# Side-chain replacements in a minibinder against RteC protein

The target was RteC protein: MANKRVLKRTINYICSELFSECIAASLYNGHHVNRDNMDALLSSIIVIHSNYIRRVSHVEPGMKSKVYFKSLIKDFNQQIDEVIDQINNLA

The starting design was a 71-residue minibinder: SLRLVRVRVPMKFLELYVDRVIEKADEVGDEDDITDAEWERIYVEAFEDIKEAVAAYAAKLEAEYLEELNQ

Folding the sequences together gives this model.
């Protein structure tokens, strides 16, 4: 059903850009950034990436593929929205 | 930042692409009866169908970001 390769590549790209932005924020605002919050945010991005790559690869048995992927992408984008908000709040 | 604004483009792509693939698959028939050749056609067509919408969204976001900087 869904083109898994395209989905995985796009998810990889998004998570890479968020991770890079967190690192950049640490470099430019180091004196004003709580390191525990930064480390937690970096860890969250890693966990989100791993979780959604795995879920794209392994469709749950007994569920229609289109329902699965539509919900998965909606949930992924929602999680990324939260990360973007957290990055913006690091300053 | 411009990076965080630009990240929303691939997020929009994921939404539009999955939706368009589903729409085209529904036009062909039952998902279980779709052949590999039909899937390949669906993927190519879905990607082509959304390219202009994604590019327009990217242009809109960049314009809005530049406008905010001027205020």
């Amino acid at each position: 059903m869904a083109n898994k390769r395209v989905l995985k590549r796009t998810i990889n790209y998004i998570c890479s850009e968020l991770f890079s932005e967190c690192i950049a924020a640490s470099l430019y605002n180091g004196h004003h950034v709580n390191r525990d919050n930064m480390d937690a945010l970096l860890s969250s991005i890693i966990v989100i990436h791993s979780n959604y790559i795995r879920r794209v690869s392994h469709v749950e048995p007994g569920m229609k593929s289109k329902v699965y992927f539509k919900s998965l992408i909606k949930d992924f984008n929602q999680q990324i929205d939260e990360v973007i908000d957290q990055i913006n709040n690091l300053a | 930042s411009l990076r965080l604004v630009r990240v929303r483009v691939p997020m929009k792509f994921l939404e539009l692409y999955v939706d368009r693939v589903i729409e085209k698959a529904d036009e062909v028939g039952d998902e279980d009866d779709i052949t590999d050749a039909e899937w390949e056609r669906i993927y190519v067509e879905a990607f082509e169908d959304i390219k202009e919408a994604v590019a327009a969204y990217a242009a809109k976001l960049e314009a809005e970001y530049l406008e905010e900087l001027n205020q």

All structures and effects on binding were predicted by computer, with nothing measured in a laboratory.

## Design 1: Glu31Pro

Here Glu31Pro sharply lowered predicted binding, and the starting design was retained. Glu31, in a binder loop, had hydrogen-bonded to target Ser65, whereas the variant could not be placed reliably on the target. Proline lacks a polar side chain and restricts the backbone, either of which may have mattered.

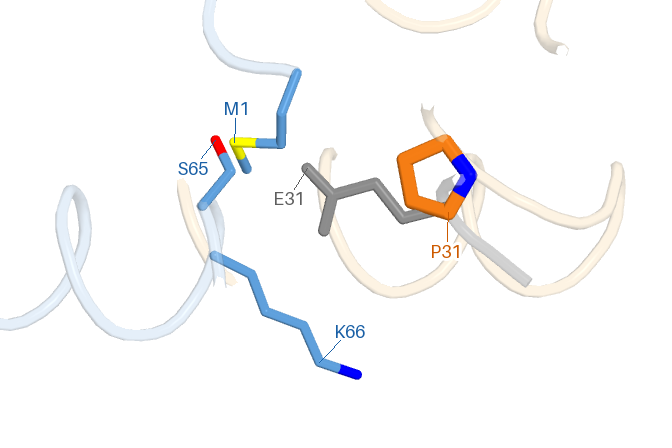
Glu31Pro laid onto the earlier pose, with the old side chain gray, the new one orange, and target Met1, Ser65 and Lys66 blue. Dashes in these pictures mark polar contacts in a single prediction; the text goes by what most predictions agree on, which may be fewer bonds.

## Design 2: Tyr43Asp

For Tyr43Asp, the predicted consequence was that binding improved, and the replacement was carried forward. On the binder's second helix, Tyr43 had lain against target Met1, Ala2 and Asn3, hydrogen-bonding to the backbone of the first two. Aspartate instead hydrogen-bonded to Asn3. Binder Tyr17 gained a bond to the backbone of that same asparagine, and binder Val21 met target Ala2. The smaller side chain may have let the target's N-terminus settle more favorably against the first helix.

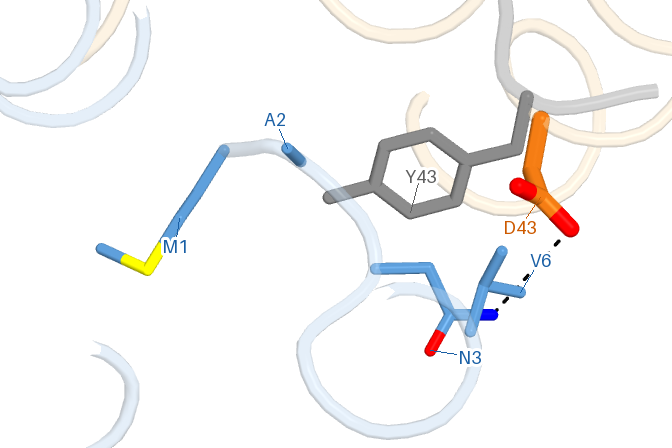
Tyr43Asp with target Met1, Ala2, Asn3 and Val6.

## Design 3: Met11Leu and Leu14Val

With Met11Leu and Leu14Val made, binding was expected to be far poorer than for the best design so far, and neither was kept. Both sat on the binder's first helix. Leu11 added contacts with target Ile14 and Phe76 but lost the backbone hydrogen bond to target Asn77. Leu14 had reached target Leu7, Thr10, Ile73 and Phe76, while valine reached only Leu7 and Ile73. Binder Asp43 also lost its hydrogen bond. Valine, shorter and less suited to helices, may have underfilled this patch, though the two replacements were not separated.

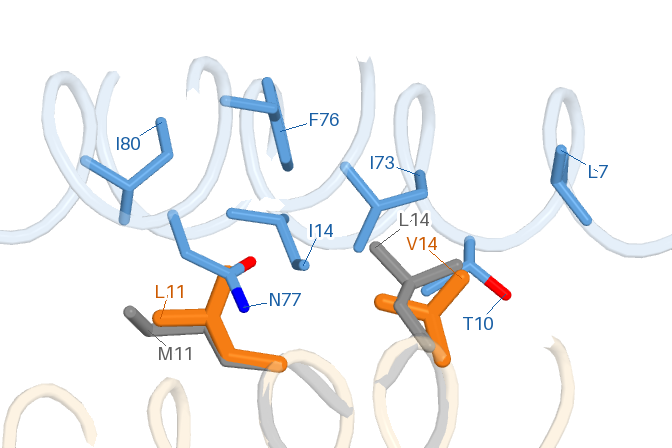
Met11Leu and Leu14Val with target Leu7, Thr10, Ile14, Ile73, Phe76, Asn77 and Ile80.

## Design 4: Val7His and Tyr17Trp

When Val7His and Tyr17Trp went in, the best design so far remained much the better predicted binder. On the first helix, His7 touched target Glu17 and Leu18, as valine had. Trp17 stayed against target Val6 and Leu7 and added Met1, but lost the hydrogen bond to the target's Asn3 backbone. Binder Ser1 and Arg3 lost hydrogen bonds too. The larger rings may have shifted the helix, a cost that new contacts at the target's N-terminus apparently did not repay.

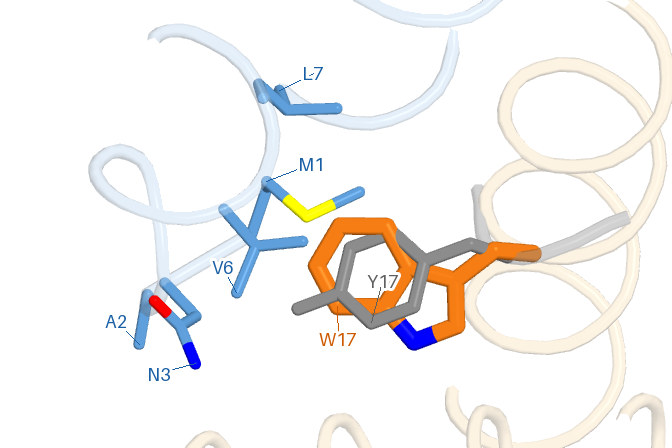
Tyr17Trp with target Met1, Ala2, Asn3, Val6 and Leu7.

## Design 5: Trp39Ile

Modelling of Trp39Ile gave impaired binding, so tryptophan stayed. From the binder's second helix, Trp39 had rested on target Met1, which isoleucine only grazed. The hydrogen bond from binder Glu31 to target Ser65 also disappeared. Hydrophobic character alone seemed insufficient, probably because covering the methionine took the reach of a broad ring.

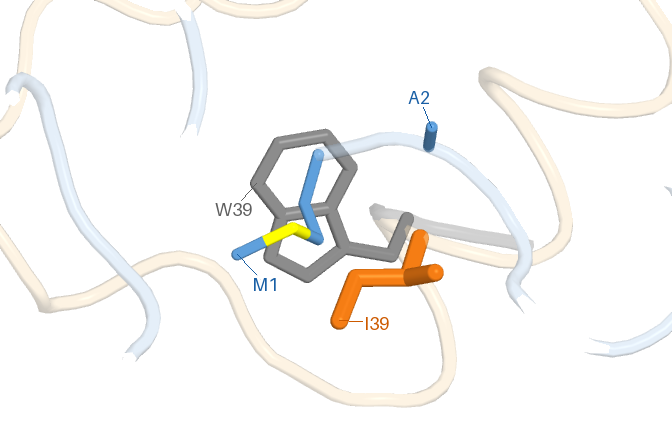
Trp39Ile with target Met1 and Ala2.

## Design 6: Leu4Gln

The Leu4Gln variant seemed, in prediction, to bind less strongly than the best design so far and was set aside. Early in the binder's first helix, Leu4 had contacted target Glu21, Ile84 and Ile87. Glutamine hydrogen-bonded to target Glu21 and Asn88 but left both isoleucines. Such bonds compete with water and probably did not make up for the lost nonpolar contact.

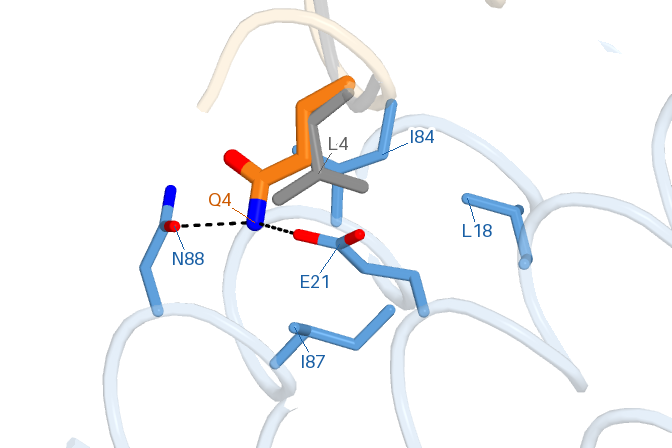
Leu4Gln with target Leu18, Glu21, Ile84, Ile87 and Asn88.

## Design 7: Leu4Phe and Leu14Phe

Here Leu4Phe and Leu14Phe greatly lowered predicted binding, and both were dropped. The binder's leucines had occupied separate hydrophobic patches, Leu4 by target Ile84 and Ile87, and Leu14 by target Leu7, Ile73 and Phe76. No dependable arrangement of the complex emerged with phenylalanines. One or both rings may have been too bulky, but there were no new contacts to confirm this.

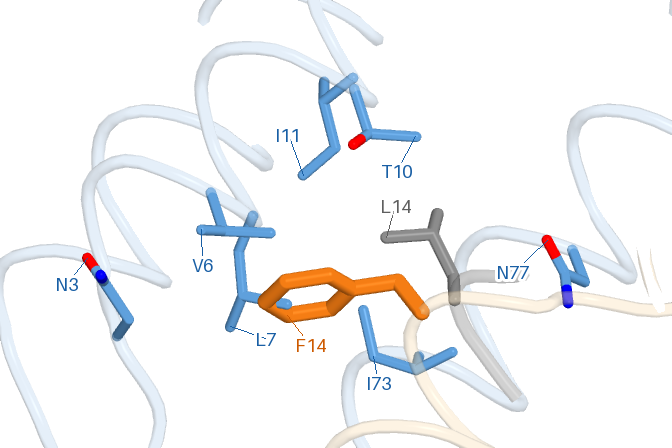
Leu14Phe laid onto the earlier pose, with target residues including Leu7, Thr10, Ile11 and Ile73.

## Design 8: Leu14Thr

For Leu14Thr, the computed consequence was that binding worsened greatly, and leucine was retained. Binder Leu14 had nestled among target Leu7, Thr10, Ile73 and Phe76, but with threonine the binder's position became uncertain. This single replacement showed how much rested on position 14. A short, branched side chain bearing a hydroxyl probably suited these largely nonpolar surroundings poorly.

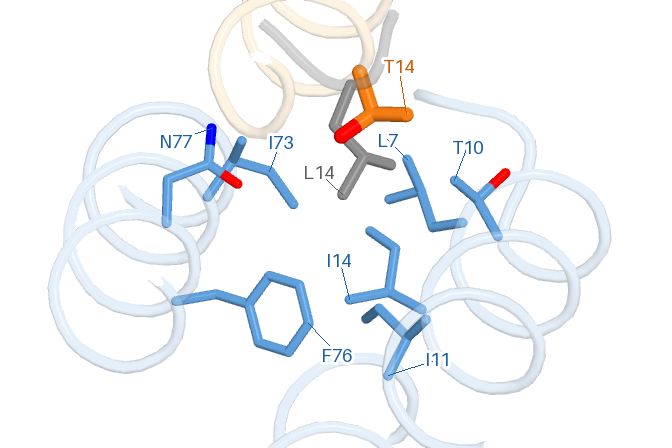
Leu14Thr laid onto the earlier pose, with target residues including Leu7, Thr10, Ile73 and Phe76.

## Design 9: Leu4Asn and Trp39Phe

With Leu4Asn and Trp39Phe made, binding was expected to be poorer, and the pair was not kept. Binder Phe39 still covered target Met1 and also reached Ala2 and Asn3. Binder Asn4, however, gave up leucine's contacts and merely brushed target Ile84 and Asn88, while nearby binder Ser1 and Arg3 lost hydrogen bonds. The resemblance to Leu4Gln pointed toward position 4, although Phe39 was never assessed alone.

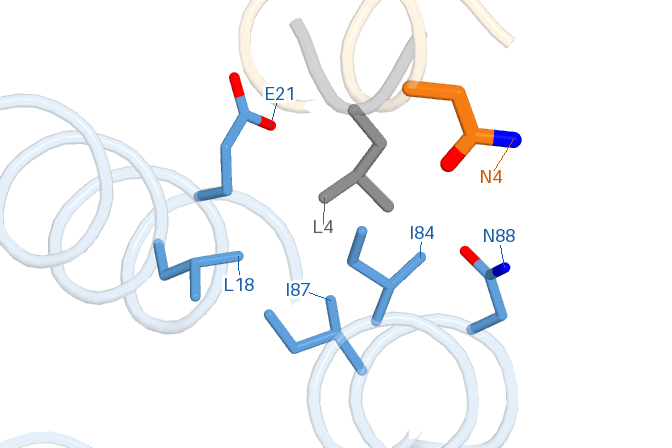
Leu4Asn with target Leu18, Glu21, Ile84, Ile87 and Asn88.

## Design 10: Glu15Asp and Glu31Gln

When Glu15Asp and Glu31Gln went in, the best design so far stayed far ahead in predicted binding. Glu15, on the binder's first helix, had only skimmed target Ile73 and Asn77, while binder Glu31 had hydrogen-bonded to target Ser65. The variant yielded no trustworthy complex. The contacts did not explain so large a loss, since glutamine can also form hydrogen bonds.

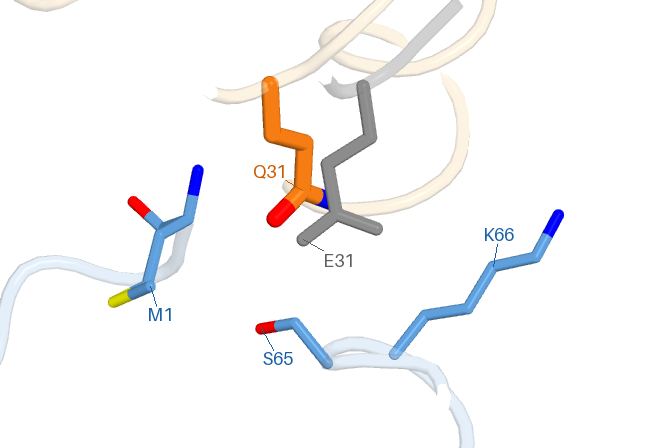
Glu31Gln laid onto the earlier pose, with target Met1, Ser65 and Lys66.

## Design 11: Leu14Asp and Trp39Asp

Modelling of Leu14Asp with Trp39Asp gave severely impaired binding, and both were discarded. Binder Leu14 had filled the patch around target Leu7 and Phe76, and binder Trp39 had covered target Met1. With aspartates, no binding geometry could be assigned with confidence. Burying charge against nonpolar groups is costly, a plausible cause given that both positions had already proved sensitive to milder changes.

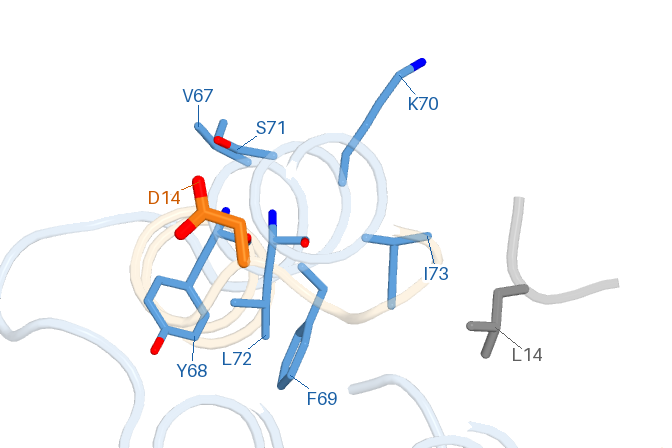
Leu14Asp laid onto the earlier pose, with the target stretch from Val67 to Ile73.

## Design 12: Pro10Ala and Asp19Asn

The variant with Pro10Ala and Asp19Asn seemed, in prediction, to bind more strongly, and it became the best design so far. On the binder's first helix, Ala10 touched target Tyr13 and Ile14, as proline had. Asn19 gave up the salt bridge to target Lys70. Binder Arg6 gained a salt bridge to target Glu17 and binder Arg8 met target Ile84, although binder Arg3 and Leu4 lost their links to target Ser20 and Ile87, respectively. Alanine supplies the backbone hydrogen bond that proline interrupts, so a more regular helix was a possible cause, but this pair alone could not assign credit.

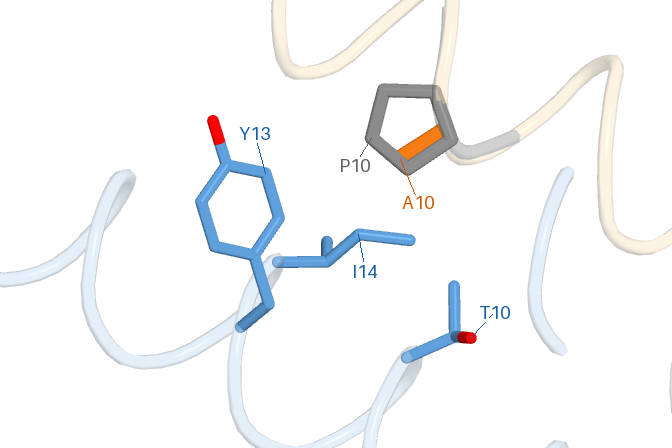
Pro10Ala with target Thr10, Tyr13 and Ile14.

## Design 13: Ser1Lys and Arg6Leu

Here Ser1Lys and Arg6Leu steeply lowered predicted binding, and neither was carried forward. At the binder's tip, Lys1 turned serine's hydrogen bond with target Glu21 into a salt bridge. On the first helix, Leu6 lost arginine's salt bridge to target Glu17 and scarcely reached target Tyr13. A charge pair at a mobile chain end may have been a poor substitute for one held on a helix, though neither replacement was tried separately.

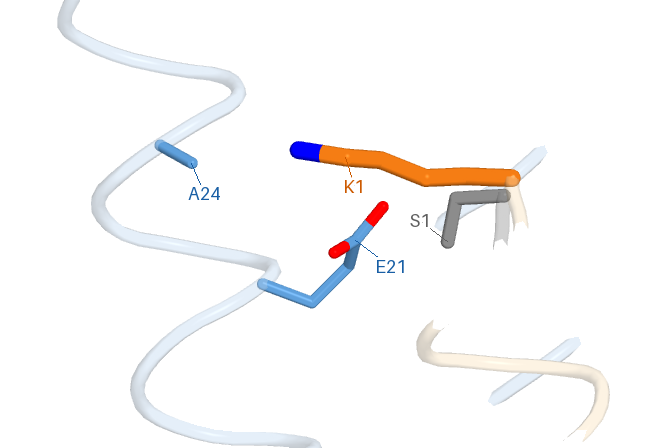
Ser1Lys with target Glu21 and Ala24.

## Design 14: Ala10Pro

For Ala10Pro, the predicted consequence was that binding worsened greatly, so alanine stayed. Binder Ala10 had sat against target Tyr13 and Ile14, and restoring proline left the complex poorly defined. With Asn19 still present, this isolated alanine's importance in design 12. Proline had allowed a defined complex alongside Asp19, so its strain on the helix may have been tolerable while the salt bridge to target Lys70 remained.

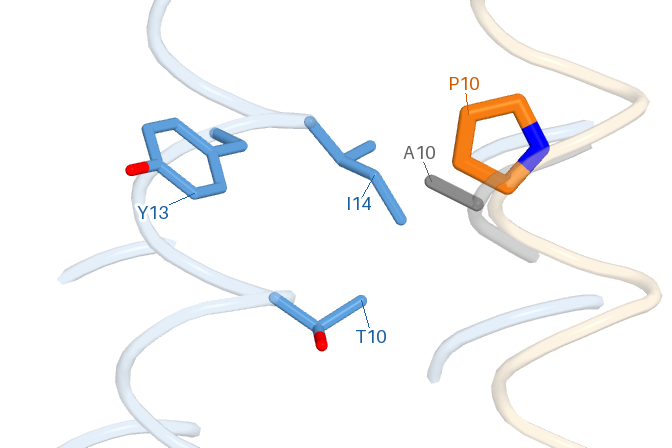
Ala10Pro with target Thr10, Tyr13 and Ile14.

## Design 15: Arg3Asn and Met11Asp

With Arg3Asn and Met11Asp made, binding was expected to be far poorer, and both were rejected. Binder Arg3 had formed salt bridges with target Glu17 and Glu21, whereas asparagine offered only a hydrogen bond to Glu21. Binder Asp11 stayed against target Asn77 and Ile80 but lost the backbone hydrogen bond and brought negative charge close to target Asp81. Binder Arg6 lost its salt bridge as well. Both replacements made the first helix more negative, which probably suited this acidic surface badly.

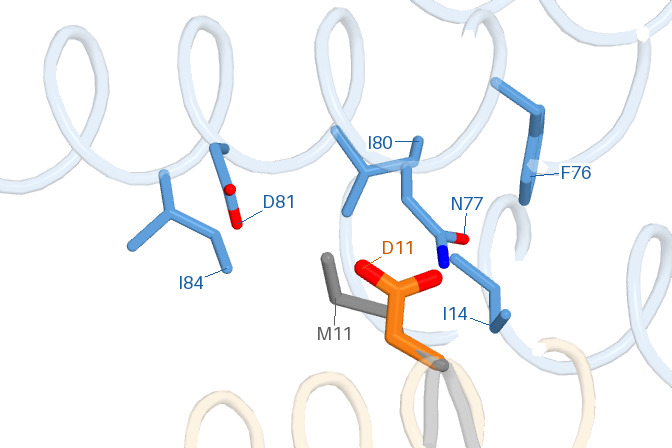
Met11Asp with target Ile14, Phe76, Asn77, Ile80, Asp81 and Ile84.

## Design 16: Phe47Gln

When Phe47Gln went in, the best design so far was outperformed in predicted binding, and glutamine was carried forward. Phe47, on the binder's second helix, had made no consistent contact with the target, and glutamine only brushed target Val6. The contacts did not explain the gain.

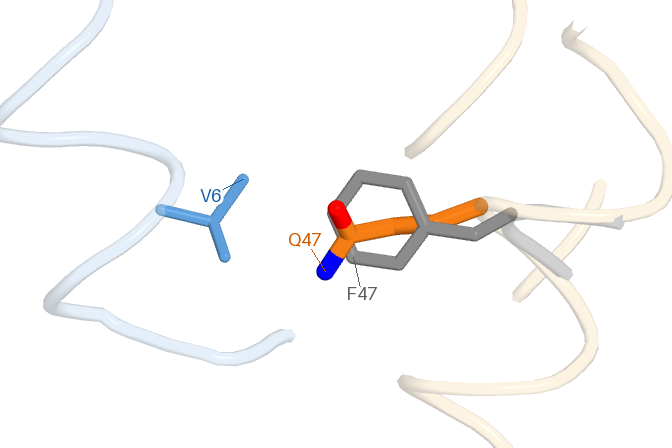
Phe47Gln with target Val6.

## Design 17: Asp43Ser

Modelling of Asp43Ser gave essentially unaltered binding, and aspartate was retained. Serine still touched target Asn3, but binder positions 43 and 17 both lost their hydrogen bonds to it. Binder Glu40 formed one instead, perhaps compensating. The earlier gain over tyrosine therefore seemed to reflect smaller size more than negative charge.

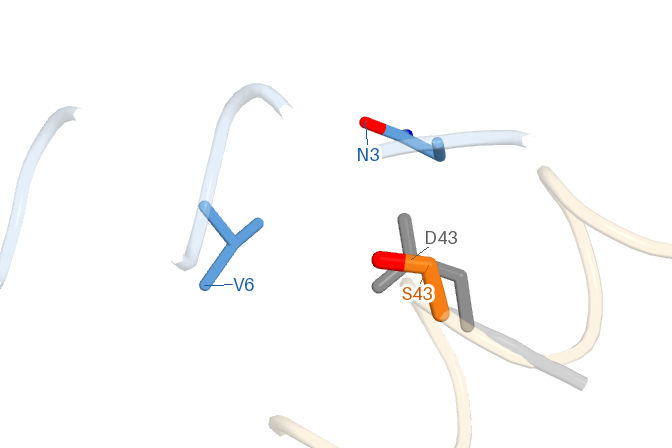
Asp43Ser with target Asn3 and Val6.

## Pro10Ala, Asp19Asn, Tyr43Asp and Phe47Gln together

The best design overall was design 16, which carried these four replacements. It had a confidently modelled interface and far better predicted binding than the start.

Its sequence was: SLRLVRVRVAMKFLELYVNRVIEKADEVGDEDDITDAEWERIDVEAQEDIKEAVAAYAAKLEAEYLEELNQ

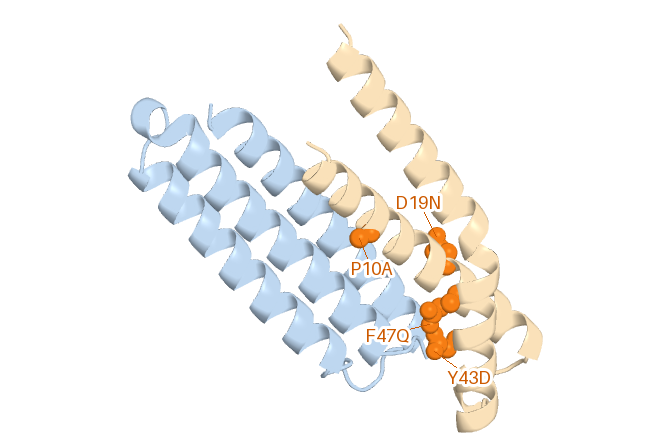
The whole final complex, with the target pale blue, the binder pale orange, and the side chains that differ from the start as orange spheres.

The predictions favored a binder whose first helix carried most of the interface through nonpolar side chains. Leucine was preferred at position 14, against target Leu7, Thr10, Ile73 and Phe76, and at position 4, against target Ile84. Binder Val7, Met11 and Tyr17 extended this face, although they were changed only in pairs. Alanine suited position 10, opposite target Tyr13 and Ile14.

Around that core, the favored design matched charges. Binder Arg3, Arg6 and Arg8 faced the acidic surface formed by target Glu17, Glu21 and Asp81. Binder Asp26 and Asp32 paired with target Lys66 and Lys64, though none of these pairings was tested alone. Nearby, the predictions favored binder Glu31 bonded to target Ser65, a broad aromatic side chain at 39 over target Met1, and a small polar one at 43 beside target Asn3. Glutamine was preferred to phenylalanine at 47 for unclear reasons, while Asn19 showed no benefit of its own.

The predictions argued against polar side chains at binder positions 4 and 14, isoleucine at 39, and proline at 10 or 31. On the weaker evidence of paired replacements, they also disfavored larger rings along the first helix, removing its arginines, and placing negative charge beside target Asp81.